# Side-chain swaps in a minibinder against a diphosphokinase

The target is 2-amino-4-hydroxy-6-hydroxymethyldihydropteridine diphosphokinase from Actinomycetes.

Target sequence: MRAVISAGSNMEDSRAHLASVRAHFADVLVAASSLYATAPWGKTDQPDFLNQSLLIDAPLSPSQLLHQCQALEAAANRVRIERWGPRTLDVDIVDIEGFTSDDPVLTVPHPRAHLRAFVLAPWLELDPDATLGGERVADLLAGLDAEEREGVRRLED

Starting minibinder: REPNLDDYTLFPIGEDVDEDEGVFKLAMLVRLPGEFPLVQMADVPFDAEEWAGLSEEEKEARAAELRREAQYEGVEKYLVEREAMLAELAQ

The predicted pose of the binder on its target:
């Protein structure tokens, strides 16, 4: 099963959290995007949000993949102390090749991917010909307002 | 001891000591050779008052004991989840 995963973290150890996601999928990883950074909403004293997308080919059902993504998120939250912080790690299923679902607990493609430069830009890096719901990811990214597009930047590794 | 930890690859995600609640928390990836890894989380309780009385060196030694116990628990949970996943795929 081929899928696109989007991982994001906004905590001091964000690179380590993203590394745990890559380690989890290492043997089924087709490609990993560069890291992409966005500024936190209205806050200048916090680290940038870091995002990375993965293209995987894993021997999992869609429900099993969701469970793994949720387990990675839970693990990151479970071993940190910050009580007032938001989620330390987000791991989202963006798209699954040949699969769609309107189930509220497993919506595929991700219902908000088309609105998010931090999803579309890394995905376009992984696959210049990618489509979401029959639309080209390149066109979706170009169609976002300038503030959303310019708010994400690719980092050099 | 069973399961033998040496039979598994354990990749640490993170750990934390909740001194107030008396819980050692471990998160890790667990796998058998050639298999897809699973995320496992284990919480091992300890006596918070006893912990508070330990020196820094004693806390490190106690944490190492708790970590090893958490690793055993995590591998046990991995085996249960792995068996359930294999049964699901056989359908």
């Amino acid at each position: 099963m081929r899928a696109v995963i989007s991982a994001g973290s906004n905590m001091e150890d964000s690179r380590a959290h993203l590394a745990s996601v890559r380690a989890h999928f290492a043997d089924v990883l087709v490609a990993a995007s560069s890291l992409y950074a966005t500024a936190p909403w209205g806050k200048t004293d916090q680290p940038d949000f870091l995002n990375q997308s993965l293209l995987i080919d894993a021997p999992l059902s869609p429900s099993q993949l969701l469970h793994q993504c949720q387990a990675l998120e839970a693990a990151a939250n479970r071993v940190r102390i910050e009580r007032w912080g938001p989620r330390t790690l987000d791991v989202d299923i963006v798209d699954i090749e040949g699969f769609t679902s309107d189930d509220p607990v497993l919506t595929v493609p991700h219902p908000r991917a088309h609105l998010r430069a931090f999803v579309l830009a890394p995905w376009l890096e992984l696959d210049p010909d990618a489509t979401l719901g029959g639309e080209r990811v390149a066109d979706l990214l170009a169609g976002l307002d300038a503030e959303e597009r310019e708010g994400v930047r690719r980092l050099e590794d | 001891r069973e399961p033998n930890l040496d039979d598994y690859t354990l990749f640490p995600i993170g750990e934390d000591v909740d001194e107030d609640e008396g819980v050692f928390k471990l998160a890790m990836l667990v796998r058998l050779p050639g298999e897809f890894p699973l995320v496992q989380m284990a919480d091992v309780p300890f006596d918070a008052e006893e912990w508070a009385g330990l020196s820094e060196e004693e806390k490190e030694a106690r944490a190492a004991e708790l970590r090893r116990e958490a690793q055993y628990e995590g591998v046990e949970k991995y085996l249960v989840e792995r068996e359930a996943m294999l049964a699901e795929l056989a359908q």

All structures and outcomes here are computed rather than measured, so real binding may differ.

## L29Y

What does tyrosine do in place of leucine in the binder's second strand? This variant is predicted to bind far worse. Leu29 rests against the target's Ala23 and His24, while with Tyr29 no reliable complex emerges. The larger, stiffer ring may not fit against this helix.

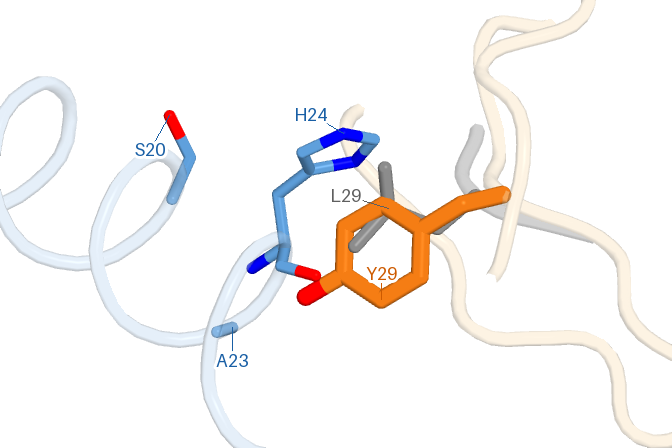
L29Y beside target Ser20, Ala23 and His24, with the old side chain gray, the new one orange and target residues blue. Here and below, any dashes link polar atoms that lie close in one sampled model; only those that persist from model to model count as bonds in the text.

## E81A

How does alanine fare at position 81, in the binder's second helix? Predicted affinity decreases. Glu81 hydrogen-bonds to target His67, whereas Ala81 makes no lasting contact and is probably too short to reach. Elsewhere, binder Glu88 gains packing against target Gln64, and binder Asp16 loses contact with target Ile81.

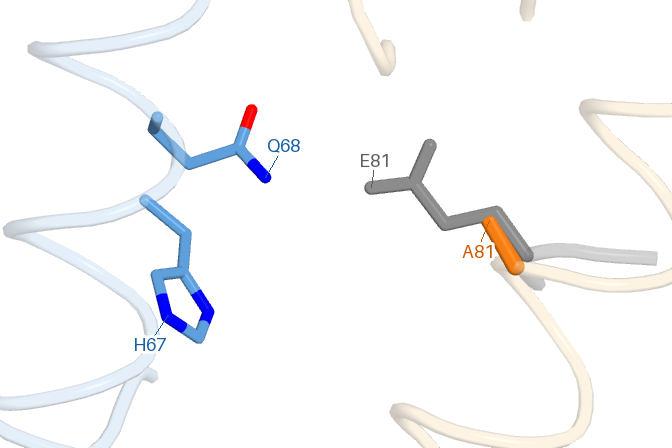
E81A beside target His67 and Gln68.

## M85A

And alanine one turn further along? The swap is computed to be highly unfavorable. Met85 only grazes target Leu60 and Gln64, yet Ala85 leaves the binder without a dependable placement. Such light contact hardly explains the loss, though bulk here may support the surrounding interface.

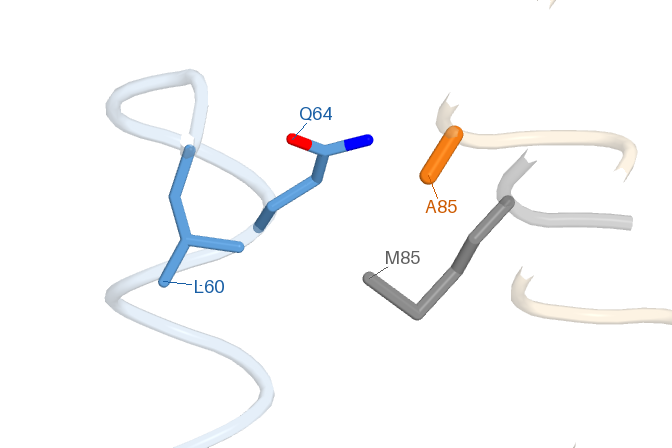
M85A beside target Leu60 and Gln64.

## F11M+E81K+L89I

What happens when one strand swap joins two helix swaps? Together they are predicted to impair binding severely. In the parent sequence, the best design so far, Phe11 lies against target Ala23, Glu81 bonds to His67, and Leu89 brushes Gln64. The variant has no trustworthy pose, and the lost ring, reversed charge and altered branching are all possible causes.

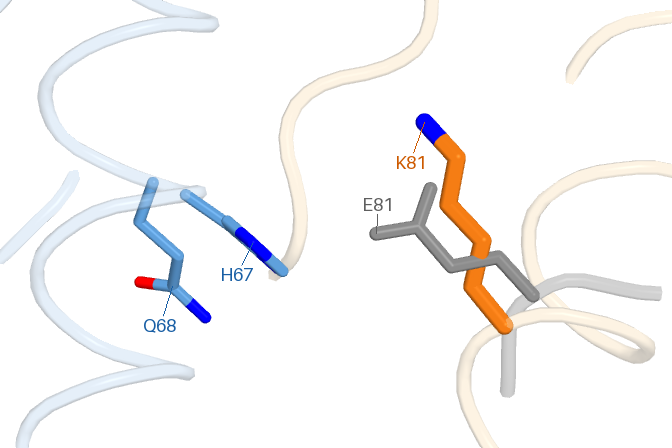
E81K beside target His67 and Gln68.

## I13L+D43W+E88T

How does this trio compare? Predicted affinity falls sharply. Originally, binder Ile13 contacts target Ser20 and Ala75, Asp43 forms a salt bridge with Arg78, and Glu88 hydrogen-bonds to Gln64. The variant cannot be docked with confidence. Removing two acidic partners could be costly, but this result cannot separate the swaps.

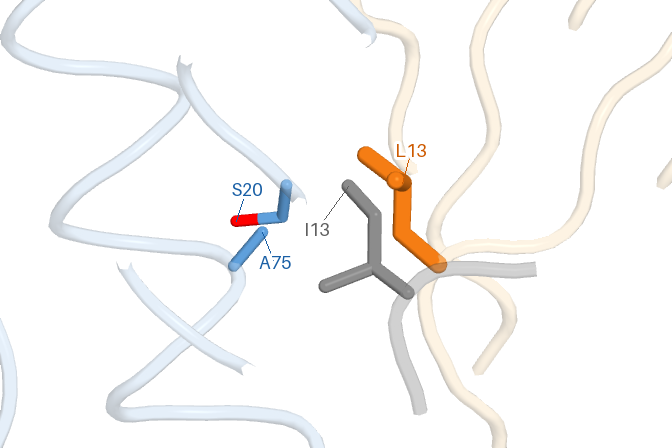
I13L beside target Ser20 and Ala75.

## M41Q

What does glutamine bring to the binder's third strand? The variant is predicted to bind worse. Met41 lies across target Ala74, Ala75 and Arg78, while Gln41 yields no convincing pose. Its length is similar, but a polar amide is probably a poor match for two alanine methyl groups.

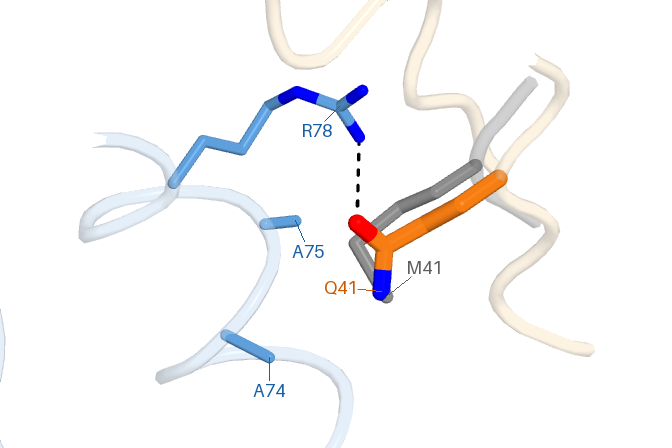
M41Q beside target Ala74, Ala75 and Arg78.

## F36E

What if an acid replaces the ring at loop position 36? This is computed to be strongly unfavorable. Binder Phe36 nestles among target His24, Phe25, Val28, Leu60 and Gln68, and with Glu36 the binding mode becomes uncertain. Losing the ring and placing a charge in this largely nonpolar pocket are both likely to be costly.

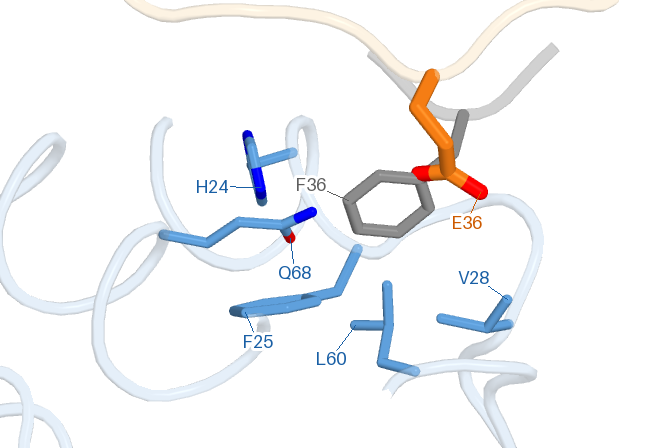
F36E among target His24, Phe25, Val28, Leu60 and Gln68.

## I13L

What does this first-strand swap do alone? It is predicted to improve binding, and Leu13 enters the parent sequence. Ile13 touches target Ser20 and Ala75, while leucine keeps only Ser20. Binder Asp16 also loses target Ile81, and binder Phe36 loses Gln68, so the contacts do not explain the gain. The earlier trio's decline now points to D43W, E88T or the combination.

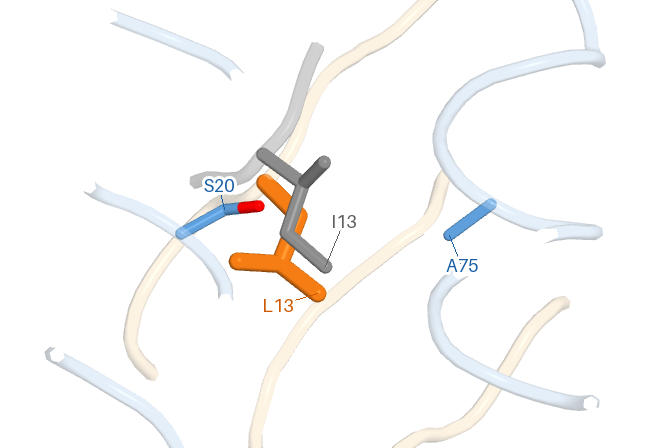
I13L on its own beside target Ser20 and Ala75.

## A27D+L29E+F36L

How do two new acids and a smaller loop residue fare? The variant is predicted to bind much worse, with no credible pose. In the parent sequence, Ala27 meets target Ala75, Leu29 covers Ala23 and His24, and Phe36 fills its pocket. Charging two packing positions while shrinking a third plausibly spoils the fit, though their shares are unknown.

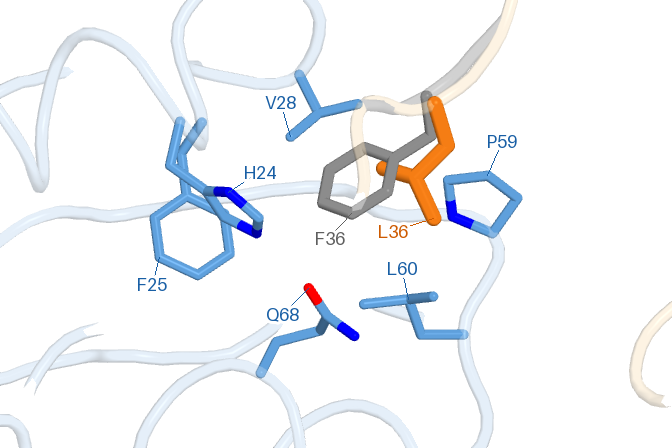
F36L, with the variant overlaid on the earlier pose, near target His24, Phe25, Val28 and Leu60.

## L32I

Does moving a methyl group at loop position 32 matter? Predicted affinity increases, and Ile32 is carried forward. Neither leucine nor isoleucine holds a steady contact with the target. The effect may be indirect, perhaps through shaping the binder loop that carries Phe36.

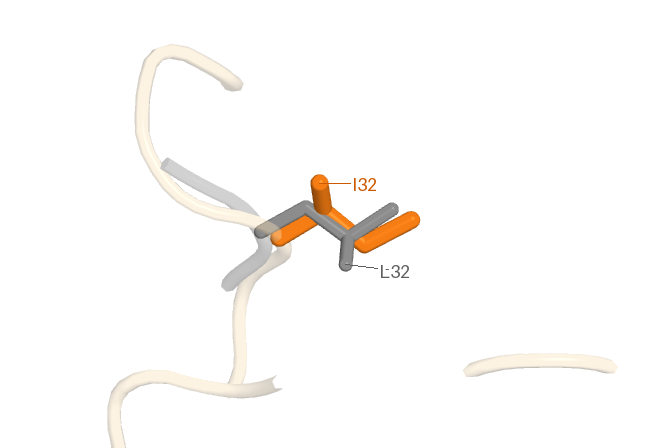
L32I, with no target residue close enough to draw.

## M41L

How does leucine compare with methionine at position 41? The swap is computed to be unfavorable. Both side chains touch target Ala74, Ala75 and Arg78, so the contacts offer no explanation. Flexible methionine may simply settle more easily here.

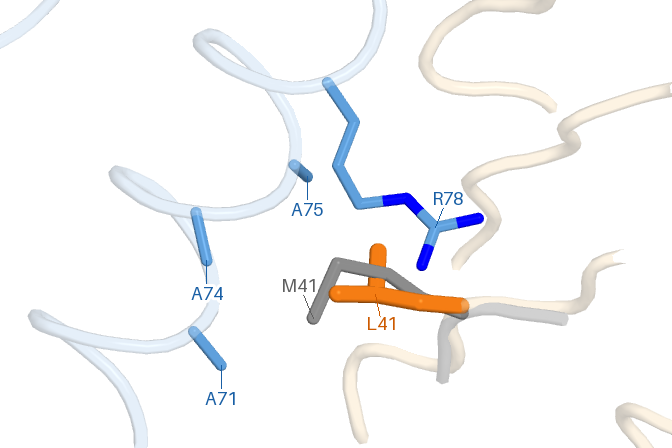
M41L beside target Ala71, Ala74, Ala75 and Arg78.

## E81L

What about leucine at position 81? Predicted affinity is about the same, and the parent sequence stands. Glu81 now hydrogen-bonds to both target His67 and Gln68, which Leu81 only skims. Those bonds therefore seem dispensable, and alanine's earlier cost may reflect its small size.

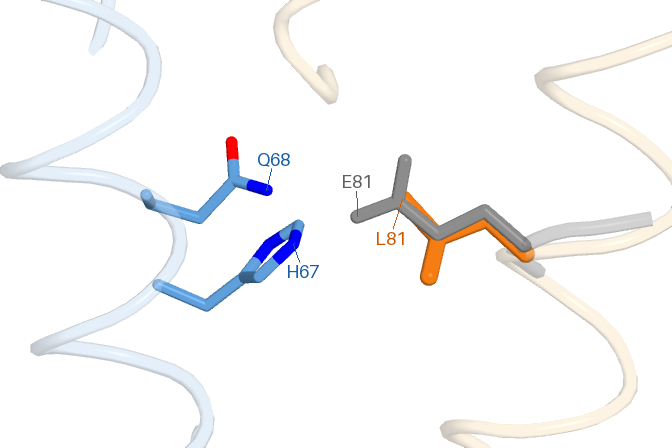
E81L beside target His67 and Gln68.

## E69R+E81L+M85W

What do three swaps in the second helix do together? They are predicted to improve binding, and all three join the parent sequence. Met85 packs against target Gln64 and makes a backbone hydrogen bond with it, whereas Trp85 spreads over Leu60, Gln64, His67 and Gln68. Binder Leu38 and Val39 also gain contact with Gln68.

Leu81 again gives up the glutamate's hydrogen bonds, and position 69 has no steady target contact before or after. Tryptophan's broad ring is a plausible source of the gain, but no variant isolates it.

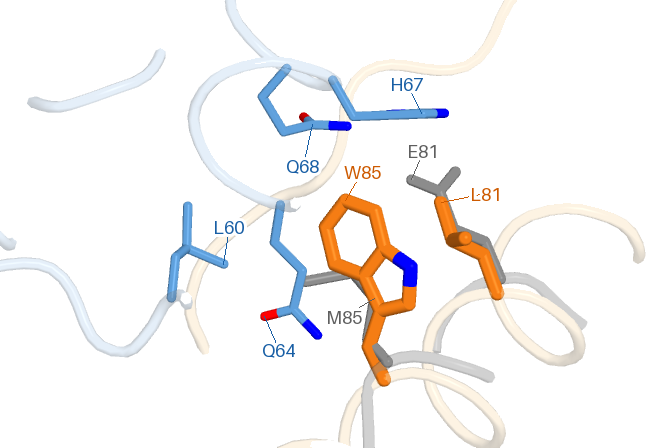
M85W and E81L beside target Leu60, Gln64, His67 and Gln68.

## M41L

How does this swap fare in the updated parent sequence? Predicted binding is essentially unchanged, so methionine stays. Met41 now touches target Ala74 and Ala75, and Leu41 adds Arg78 without apparent benefit. The same swap can evidently have different effects in different backgrounds.

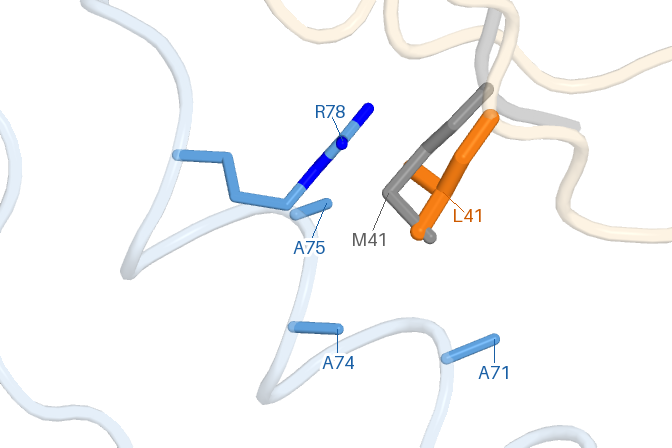
M41L in the updated binder beside target Ala71, Ala74, Ala75 and Arg78.

## L13F+E15T+F36L

What if a ring is added to the first strand and removed from the loop, alongside a threonine swap? Predicted affinity drops steeply, and no reliable complex forms. Beforehand, binder Leu13 lightly touches target Ser20 and Leu72, Glu15 grazes Val79, and Phe36 contacts His24, Phe25, Val28, Pro59 and Leu60. Leucine may underfill that pocket, but F36L is never tested alone.

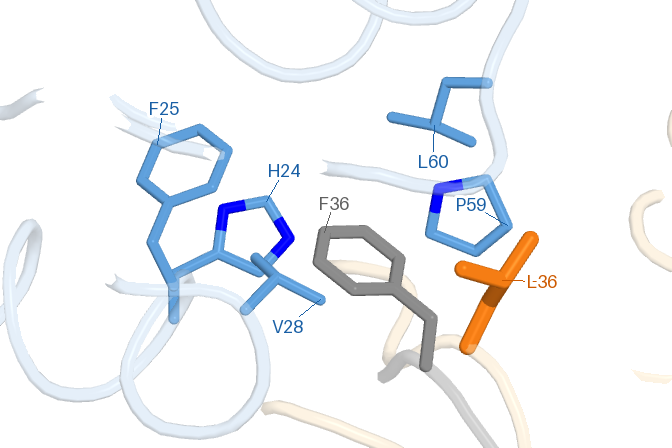
F36L, with the variant overlaid on the earlier pose, near target His24, Phe25, Val28, Pro59 and Leu60.

## E15V

What does valine do at position 15 in the first strand? The variant is predicted to bind worse. Glutamate and valine both make only glancing contact with target Val79. Farther away, binder Pro37 loses a backbone hydrogen bond to target His24, which may reflect a small shift in the binder's seating.

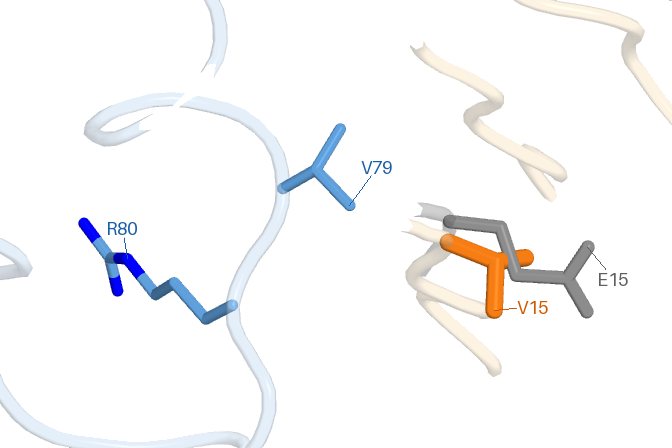
E15V beside target Val79 and Arg80.

## Q40I+M41L+W51F

How do two third-strand swaps combine with one in the first helix? The set is predicted to impair binding. Binder positions 40 and 51 have no persistent target contact either way. Leu41 again adds target Arg78, and binder Pro37 again loses its bond to His24. Since M41L alone is neutral in this background, the other swaps or the combination probably account for the decline.

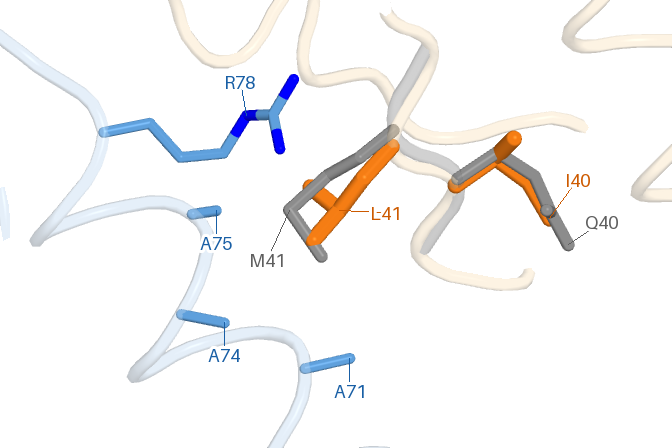
M41L and Q40I near target Ala71, Ala74, Ala75 and Arg78.

## What this target wants from a binder

The best design carries I13L+L32I+E69R+E81L+M85W. It is predicted to bind far better than the starting minibinder, with a confidently modelled interface.

Final sequence: REPNLDDYTLFPLGEDVDEDEGVFKLAMLVRIPGEFPLVQMADVPFDAEEWAGLSEEEKEARAAELRRRAQYEGVEKYLVLREAWLAELAQ

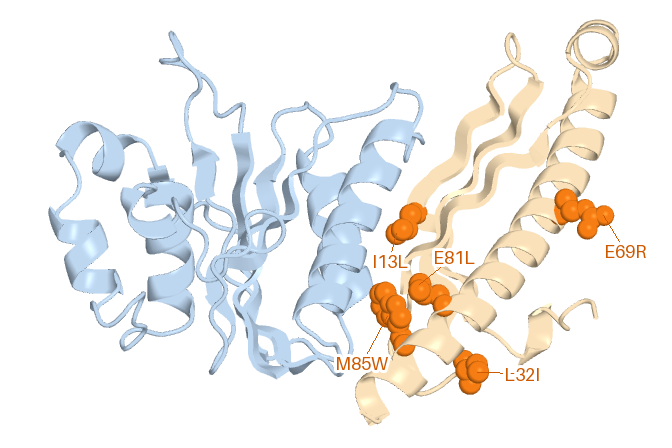
The final complex, with the target pale blue, the binder pale orange and the changed side chains as orange spheres.

The predictions favor a mostly nonpolar sheet laid against the target's helices. Binder Phe11 and Leu29 cover target Ala23, Ala27 meets Ala75, Val39 sits against Ala71 and Leu72, and Met41 covers Ala74 and Ala75. Position 41 appears to need a nonpolar side chain, with leucine at best matching methionine.

Two aromatic binder residues make broad contacts: Phe36 in the pocket around target Phe25, Val28 and Leu60, and Trp85 across Leu60, Gln64, His67 and Gln68. Polar links complete the interface, pairing binder Arg31 with target Asp27, Asp43 with Arg78, and Glu88 with Gln64, though none is tested alone. Binder Pro37 and Val39 add backbone hydrogen bonds to target His24 and Gln68.

The predictions also favor leucine at binder position 13 and isoleucine at 32, for reasons the contacts leave open, and accept glutamate or leucine at 81. They argue against tyrosine at 29, an acid at 36, glutamine at 41, valine at 15, and alanine at 81 or 85.